Shaping an antibody against a MoaD/ThiS family protein

Target, a MoaD/ThiS family protein: MAIEVRIPTILRQYTDGQKAVEGSGDTLAKLFADLETRHTGIQARIVDGEQLRRFVNVYLNDEDVRFLDGIDTKLTDGDSITILPAVAGGMA

Starting antibody Fv: VH: QVQLVQSGAEVKKPGASVKVSCKASGYTFTSHNISWVRQAPGQGLEWMGVIAKDGRTKYAQKLQGRVTMTTDTSTSTAYMELRSLRSDDTAVYYCARNKNRAFDVWGQGTTVTVSS VL: DIQMTQSPSSLSASVGDRVTITCRASEDISDKLSWYQQKPGKAPKLLIYAADKLQTGVPSRFSGSGSGTDFTLTISSLQPEDFATYYCQQGRGRWTFGQGTKLEIK

Folding the sequences together gives this model.
């Protein structure tokens, strides 16, 4: 199973500058764990325990996974994942 | 056991608003999204919208601008408010837990009647 | 939004019959299809998710099949408690339901 994962600029330090990488997993959580095996440190920037980090948006074929099943969202071969930073207003 | 318990029936006049509550128990409230689904008398099911566990919402286009969904995580309660009520908003309103792109647990339903 | 069309709108059947209900999506939804049973005055109950996955606690006489746009719910041997209305639902995004199929006793 091959899933294309598009990487935002702020995370490319973990992918040797690559804009897209491949991963595998039948859920989003497993996909991120698979990416971690080749891109050490990337999982912690996307996931906090069992949840997506608040300042990260993840899209499965243009659908925001927050409205699906979050990190438990099921994946199939040929799916496309896009990771984007959440737009912040600048204040903490 | 996982359970969603809704507030009681409401009778409203056209132009008013209604707010229905949905109290969750038996699971970690923040682990799943909540959708709202309504059913007019003798009709099928209509998805109204979803509130994500982080508080973000997505509404059915038909209801955009008239509906607000919120949660209170301290009480494990979801809320749905429908404004500017019309007679064709008369329905049973359900909350339902999202899982596996489906609705695996449903509240008992709240009847809202809108009549002059 | 994705439209879901069920067939038939209603049907009559006898206990022990094999029953099939179909659901057609207006666009490809992969396997993102669920089936629900609803009895009068009650909330819907999930039967099948992901086109063919049986929800916990649902009898094995219920099964689902299909992918893409055409889906089928099958009840292999109808029981008295199966007389109800059945709905399909797409879960690709902005969830929509079929119009329902009422299953009545013959």
């Amino acid at each position: 199973m091959a899933i294309e994962v598009r990487i935002p600029t702020i995370l490319r330090q973990y992918t040797d500058g690559q804009k897209a990488v491949e991963g595998s997993g039948d859920t989003l959580a497993k996909l991120f764990a698979d990416l971690e095996t080749r891109h050490t440190g990337i999982q912690a920037r996307i996931v906090d325990g069992e949840q997506l980090r608040r300042f990260v948006n993840v899209y499965l074929n243009d659908e925001d996974v927050r409205f699906l099943d979050g990190i438990d969202t099921k994946l199939t071969d040929g799916d496309s994942i896009t990771i984007l930073p959440a737009v912040a207003g600048g204040m903490a | 056991q996982v359970q969603l318990v809704q507030s009681g029936a409401e009778v409203k006049k056209p132009g008013a608003s209604v707010k229905v509550s949905c109290k969750a128990s038996g699971y970690t409230f923040t682990s799943h999204n909540i959708s709202w689904v309504r059913q007019a008398p003798g009709q099928g099911l209509e998805w109204m919208g979803v509130i994500a566990k982080d508080g973000r919402t997505k509404y059915a286009q038909k209801l955009q601008g008239r509906v607000t969904m919120t949660t209170d995580t301290s009480t494990s309660t979801a809320y749905m408010e429908l404004r500017s009520l019309r007679s064709d908003d008369t329905a049973v309103y359900y909350c339902a837990r999202n899982k596996n792109r489906a609705f695996d647990v449903w509240g008992q339903g709240t009847t809202v009647t809108v009549s002059s | 939004d994705i439209q879901m069309t069920q067939s038939p709108s209603s049907l009559s059947a006898s206990v022990g019959d094999r029953v099939t209900i179909t659901c057609r999506a207006s666009e490809d939804i992969s396997d993102k299809l669920s089936w629900y049973q609803q009895k009068p005055g009650k909330a819907p109950k999930l039967l099948i998710y992901a086109a063919d996955k049986l929800q916990t606690g649902v009898p094995s006489r219920f099964s689902g099949s299909g992918s893409g746009t055409d889906f089928t719910l099958t009840i292999s041997s109808l029981q008295p408690e199966d007389f109800a209305t059945y709905y399909c639902q797409q879960g690709r995004g902005r969830w929509t339901f079929g119009q329902g199929t009422k299953l009545e006793i013959k």

The starting antibody sits on a helical stretch of the target, Arg66 to Asp69, and nearby loops. Heavy-chain Asn33 hydrogen-bonds to the target's backbone, while heavy-chain Asp54 and Lys58 form salt bridges with target Arg66 and Glu63. Heavy-chain Val50 and Ala52 and light-chain Trp95 surround target Phe67.

All structures and effects here come from computer modelling, not measurement. Residues are numbered sequentially along each chain, and each design is built from and compared with the best design so far.

What do heavy-chain R56S, N98F and R101S do together?

Prediction: The effect is positive, and all three swaps are kept. Arg56 made hydrogen bonds but sat near the like charge of target Arg66; serine hydrogen-bonds to Arg66 instead. Phe98 covers target Leu68 and Asp69, where asparagine had no steady contact, while Ser101 gives up arginine's contact with Leu68. Less repulsion and more buried surface may both help, though the pose also shifts.

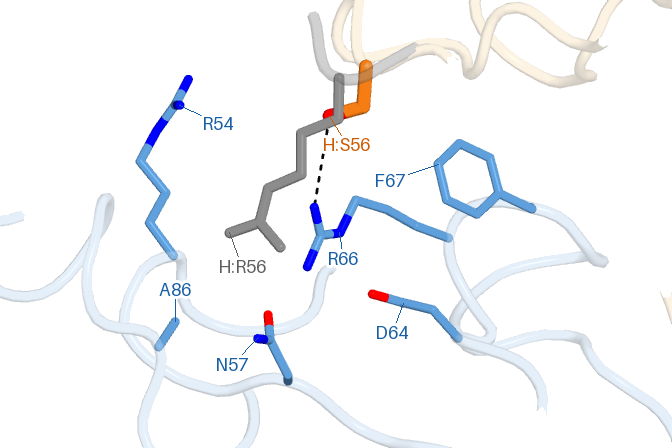
Heavy-chain R56S near target Arg66 and Phe67, with the old side chain gray, the new one orange and target residues blue. Only one of the repeated predictions is pictured each time, with dashes for its possible hydrogen bonds; the text goes by what most predictions agree on, which may be fewer bonds.

What follows from heavy-chain N100E and S101R?

Prediction: This pair has a positive effect and carries forward. Glu100 keeps the backbone hydrogen bond to target Asp69 and adds a salt bridge with Lys74. Serine at 101 only grazed the target, whereas arginine reaches Leu68 and pairs with Glu63, which heavy-chain Lys58 releases. Complementary charges plausibly explain the gain.

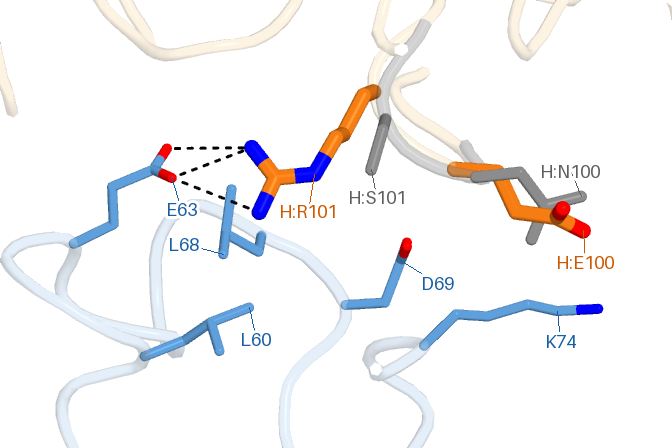
Heavy-chain N100E and S101R with target Glu63, Leu68, Asp69 and Lys74.

Do heavy-chain T57A and light-chain R94Y matter?

Prediction: The effect is about neutral, and neither is kept. Heavy-chain position 57 only brushes target Phe67 with either side chain, and light-chain position 94 has no steady contact before or after.

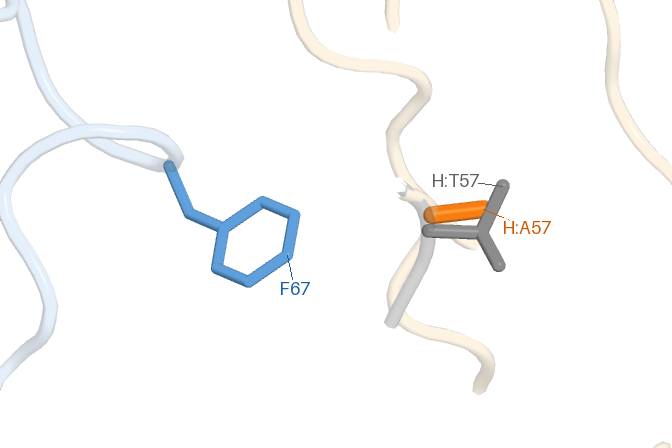
Heavy-chain T57A beside target Phe67.

How does heavy-chain K53R fare with light-chain K53T?

Prediction: The effect is negative, so both are dropped. Heavy-chain Lys53 skims target Asp69, and arginine extends that faint contact to Leu68 and Gly70. The light-chain position has no steady contact either way. These contacts do not explain the loss.

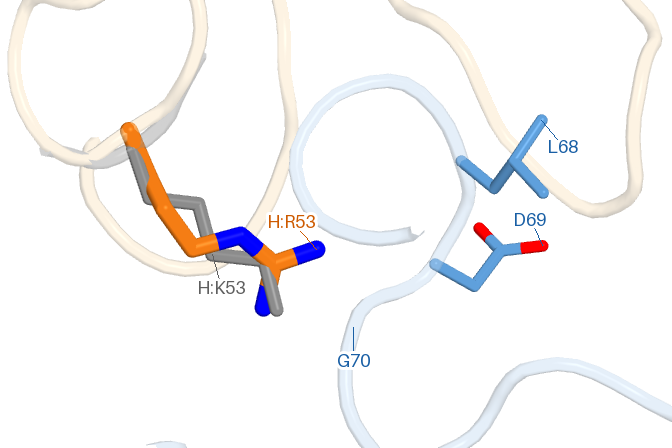
Heavy-chain K53R near target Leu68, Asp69 and Gly70.

What about heavy-chain S56R and K99L with light-chain W95P?

Prediction: Together they have a negative effect and are discarded. Arg56 regains its hydrogen bonds but again brings positive charge near target Arg66. Proline loses the tryptophan's contact with target Leu68, while position 99 stays marginal. Repulsion, lost packing or both could be responsible.

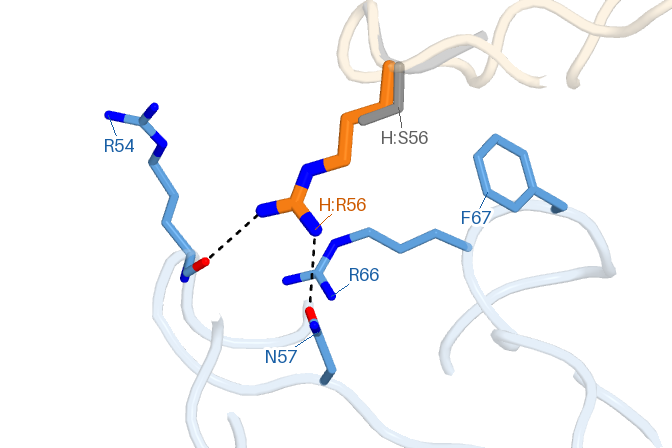
Heavy-chain S56R among target Arg54, Asn57, Arg66 and Phe67.

What happens when heavy-chain K53R accompanies heavy-chain T57A?

Prediction: A negative effect rules this design out. Both positions remain peripheral, but heavy-chain Phe98 loses target Asp69, and Glu63 changes partner from heavy-chain Arg101 to Lys58. K53R is the likelier cause, since it appears in two losing designs and T57A was tolerated earlier.

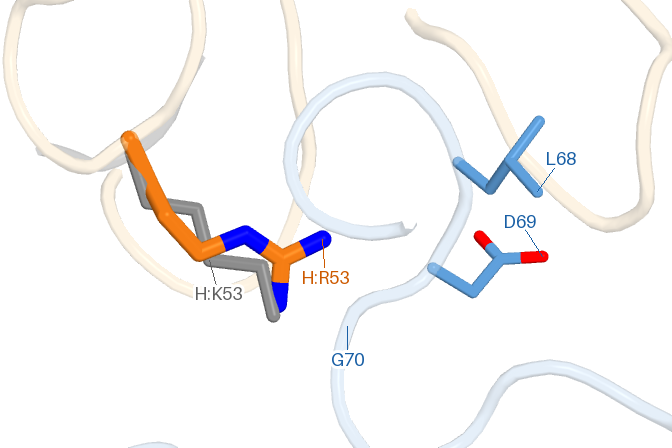
Heavy-chain K53R alongside target Leu68, Asp69 and Gly70.

What comes of heavy-chain N33M and D54Y with light-chain R92I?

Prediction: The effect is strongly negative, and the swaps are rejected. The model cannot place this antibody reliably, so its new contacts are unknown. Methionine lacks the amide with which Asn33 bonded to the backbone of target Arg66 and Leu68, and tyrosine lacks Asp54's charge for pairing with Arg66. Light-chain Arg92 only grazed target Glu63, making the heavy-chain swaps more suspect.

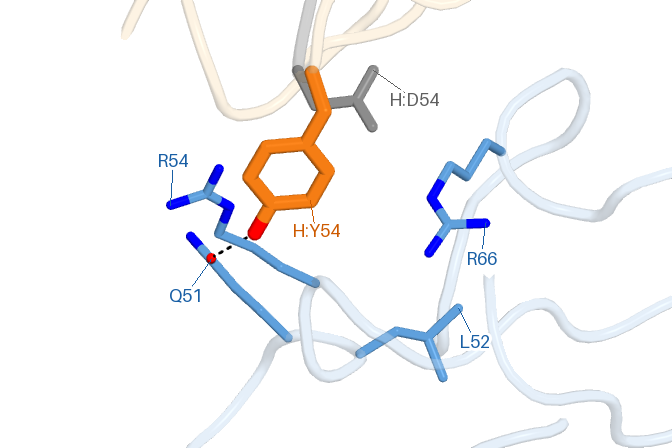
Heavy-chain D54Y with target Gln51, Arg54 and Arg66.

How do heavy-chain D54K and light-chain G91P perform?

Prediction: Their effect is strongly negative, and neither stays. Lys54 hydrogen-bonds to target Gln51 in place of the salt bridge with Arg66, and heavy-chain Phe98 loses target Asp69. Light-chain position 91 still just skims target Glu63. Charge reversal is a likely cause, although proline may also strain its loop.

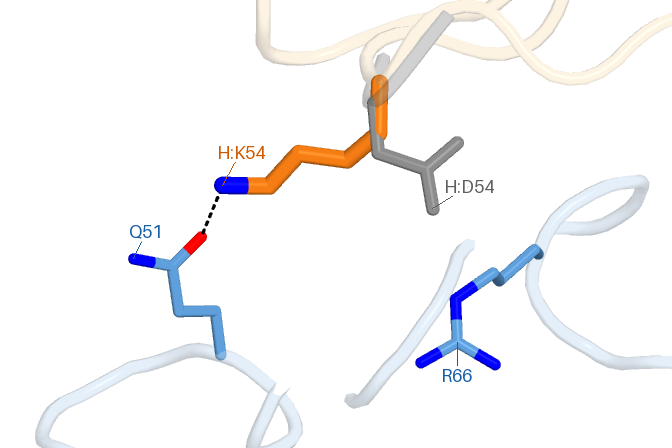
Heavy-chain D54K with target Gln51 and Arg66.

What do heavy-chain T57V and R101F bring?

Prediction: The effect is positive, making this the best design so far. Phe101 gives up arginine's salt bridge with target Glu63 but nestles against Leu60, Leu68, Thr73 and Lys74. Heavy-chain Lys58 recovers Glu63, and heavy-chain Asn33 adds a bond to the backbone of target Phe67. Position 57 remains peripheral, so the gain probably comes from the ring covering a largely nonpolar patch.

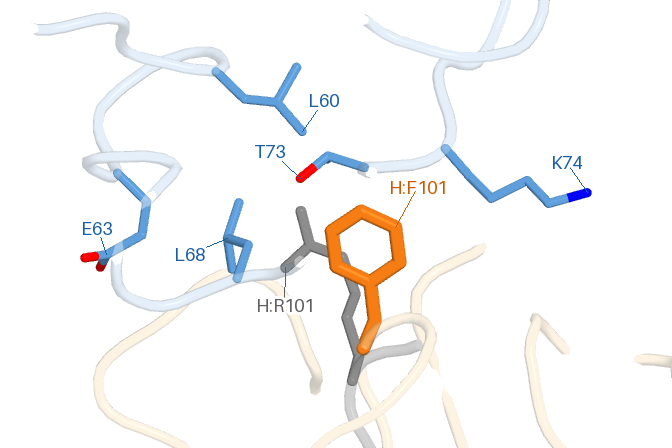
Heavy-chain R101F among target Leu60, Glu63, Leu68, Thr73 and Lys74.

Where do heavy-chain K58L and F101Q with light-chain W95S lead?

Prediction: They produce a large negative effect and are set aside. Leu58 still touches target Phe67 but cannot pair with Glu63. Gln101 keeps Leu68 and makes a backbone hydrogen bond to Asp69, yet abandons the rest of the patch. Ser95 loses tryptophan's hold on Phe67 and Leu68. The blame cannot be divided among these losses.

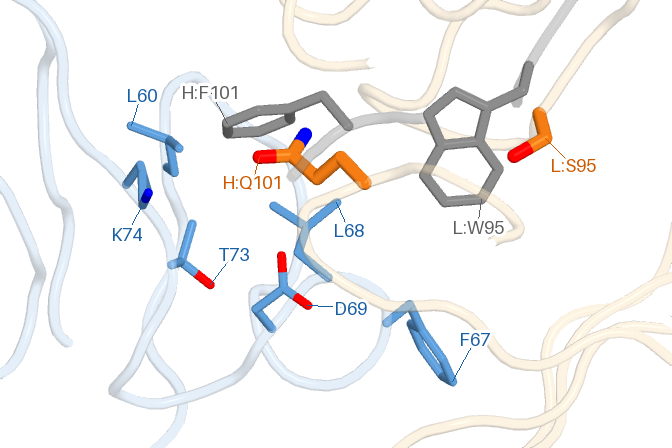
Heavy-chain F101Q and light-chain W95S around target Leu60, Phe67, Leu68 and Lys74.

What results from heavy-chain N33F and light-chain G93E?

Prediction: The effect is sharply negative, and both are dropped. No trustworthy pose emerges. Phenylalanine is bulky and cannot reproduce Asn33's hydrogen bonds to the target backbone from Arg66 to Leu68. Light-chain Gly93 lay at the edge of target Glu63, so a glutamate there might also be repelled.

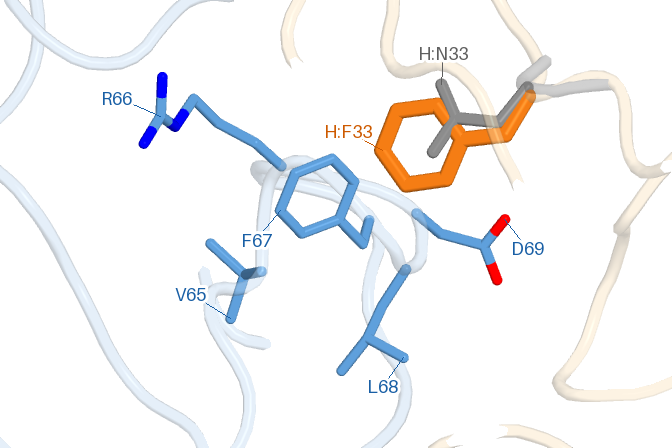
Heavy-chain N33F, with the variant laid onto the earlier pose, beside target Arg66, Phe67 and Leu68.

How does heavy-chain F98H do with light-chain D31K?

Prediction: Here the effect is negative, and the pair is not kept. Phe98 rested on target Leu68 and Asp69, whereas the smaller, more polar histidine only brushes Phe67. Light-chain position 31 loses a faint contact with target Thr76, which light-chain Ser30 now hydrogen-bonds to. Lost packing at 98 seems the likelier cause.

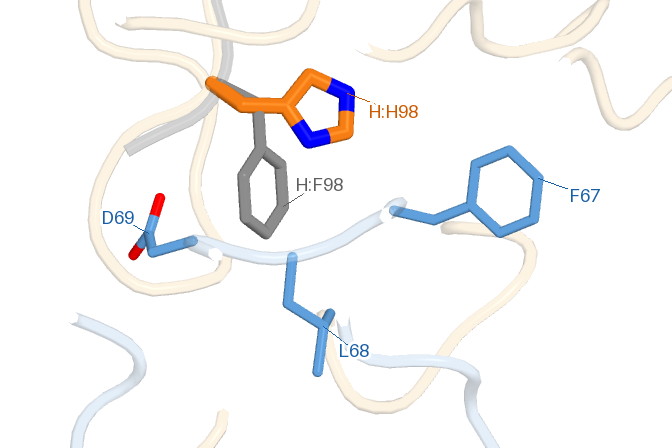
Heavy-chain F98H near target Phe67, Leu68 and Asp69.

What do heavy-chain N33S and E100I change?

Prediction: A strongly negative effect eliminates this design. Ser33 bonds to the backbone of target Phe67 but lets go of Arg66 and Leu68. Ile100 retains glutamate's contacts with target Asp69 and Lys74, without the charge. Serine's short reach probably matters, though the lost charge may too.

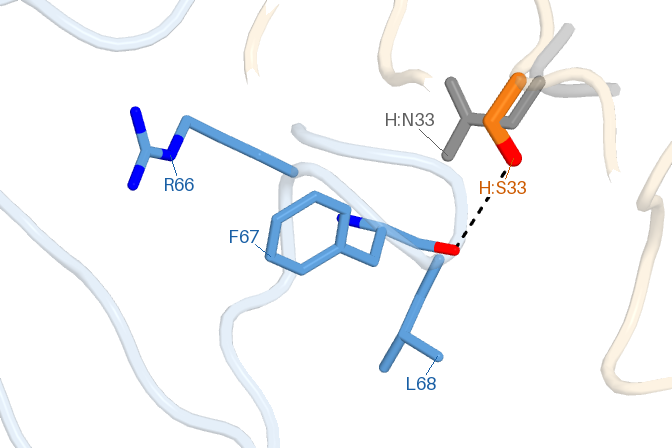
Heavy-chain N33S beside target Arg66, Phe67 and Leu68.

What if heavy-chain F98N and E100N join light-chain W95R?

Prediction: The effect is heavily negative, so none is retained. Asn98 and Arg95 make only glancing contacts where aromatic rings lay against target Phe67, Leu68 and Asp69. Asn100 preserves glutamate's contacts, but light-chain Arg92 loses a salt bridge with target Asp62. Uncovering the hydrophobic center is a plausible explanation.

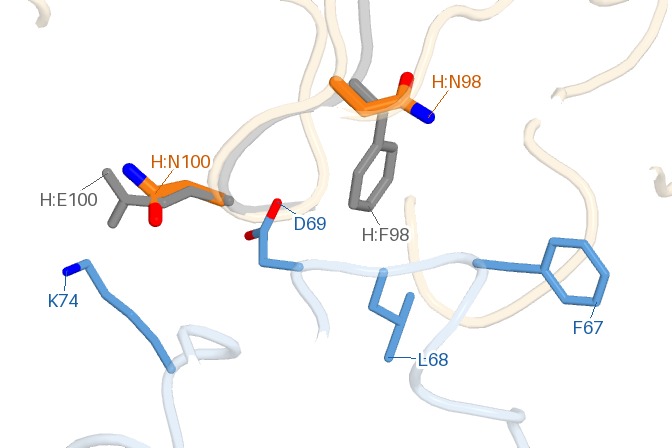
Heavy-chain E100N and F98N with target Phe67, Leu68, Asp69 and Lys74.

How do heavy-chain D54K and K99Y fare?

Prediction: Their effect is strongly negative, and both are discarded. The antibody adopts a different pose, with Lys54 against target Gly78 instead of an aspartate paired with Arg66. Position 99 loses its slight contact with target Asp69. Every design replacing Asp54 fares much worse, suggesting that its salt bridge anchors the pose.

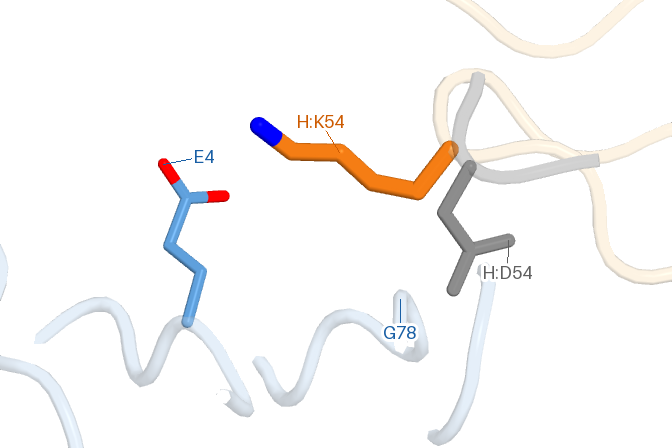
Heavy-chain D54K, with the old binder laid onto the new pose, near target Glu4 and Gly78.

The best design overall carries heavy-chain R56S, T57V, N98F, N100E and R101F. Its modelled interface is confident, and the predicted effect relative to the start is strongly positive.

Final sequence: VH: QVQLVQSGAEVKKPGASVKVSCKASGYTFTSHNISWVRQAPGQGLEWMGVIAKDGSVKYAQKLQGRVTMTTDTSTSTAYMELRSLRSDDTAVYYCARFKEFAFDVWGQGTTVTVSS VL: DIQMTQSPSSLSASVGDRVTITCRASEDISDKLSWYQQKPGKAPKLLIYAADKLQTGVPSRFSGSGSGTDFTLTISSLQPEDFATYYCQQGRGRWTFGQGTKLEIK

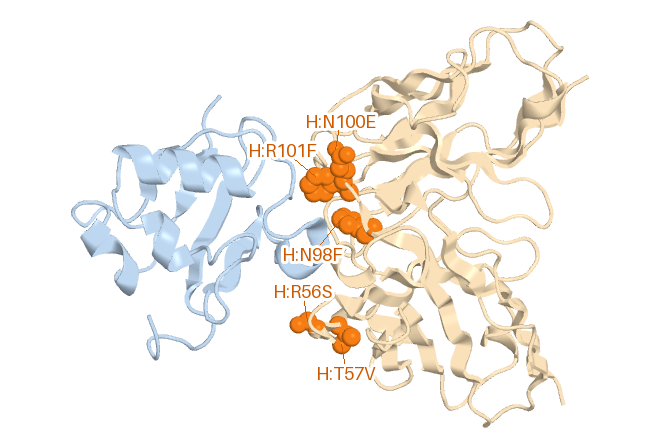
The final complex, with the target pale blue, the binder pale orange and side chains that differ from the start as orange spheres.

The predictions favor nonpolar cover for target Phe67, Leu68 and the neighboring Leu60 patch, supplied by heavy-chain Val50, Ala52, Phe98 and Phe101 and light-chain Trp95. They also favor asparagine at heavy-chain 33, whose amide bonds to the target backbone.

Around this center, the preferred charges are complementary: heavy-chain Asp54 with target Arg66, heavy-chain Lys58 with Glu63, and light-chain Arg92 with Asp62. Heavy-chain Glu100 lies against target Lys74, though their salt bridge does not persist in the final model. A small, neutral side chain suits heavy-chain 56.

The predictions argue against positive charge near target Arg66, replacing heavy-chain Asn33, trading the aromatic rings for polar side chains or proline, and arginine at heavy-chain 53. Because swaps always come in groups, each single-position preference remains an inference.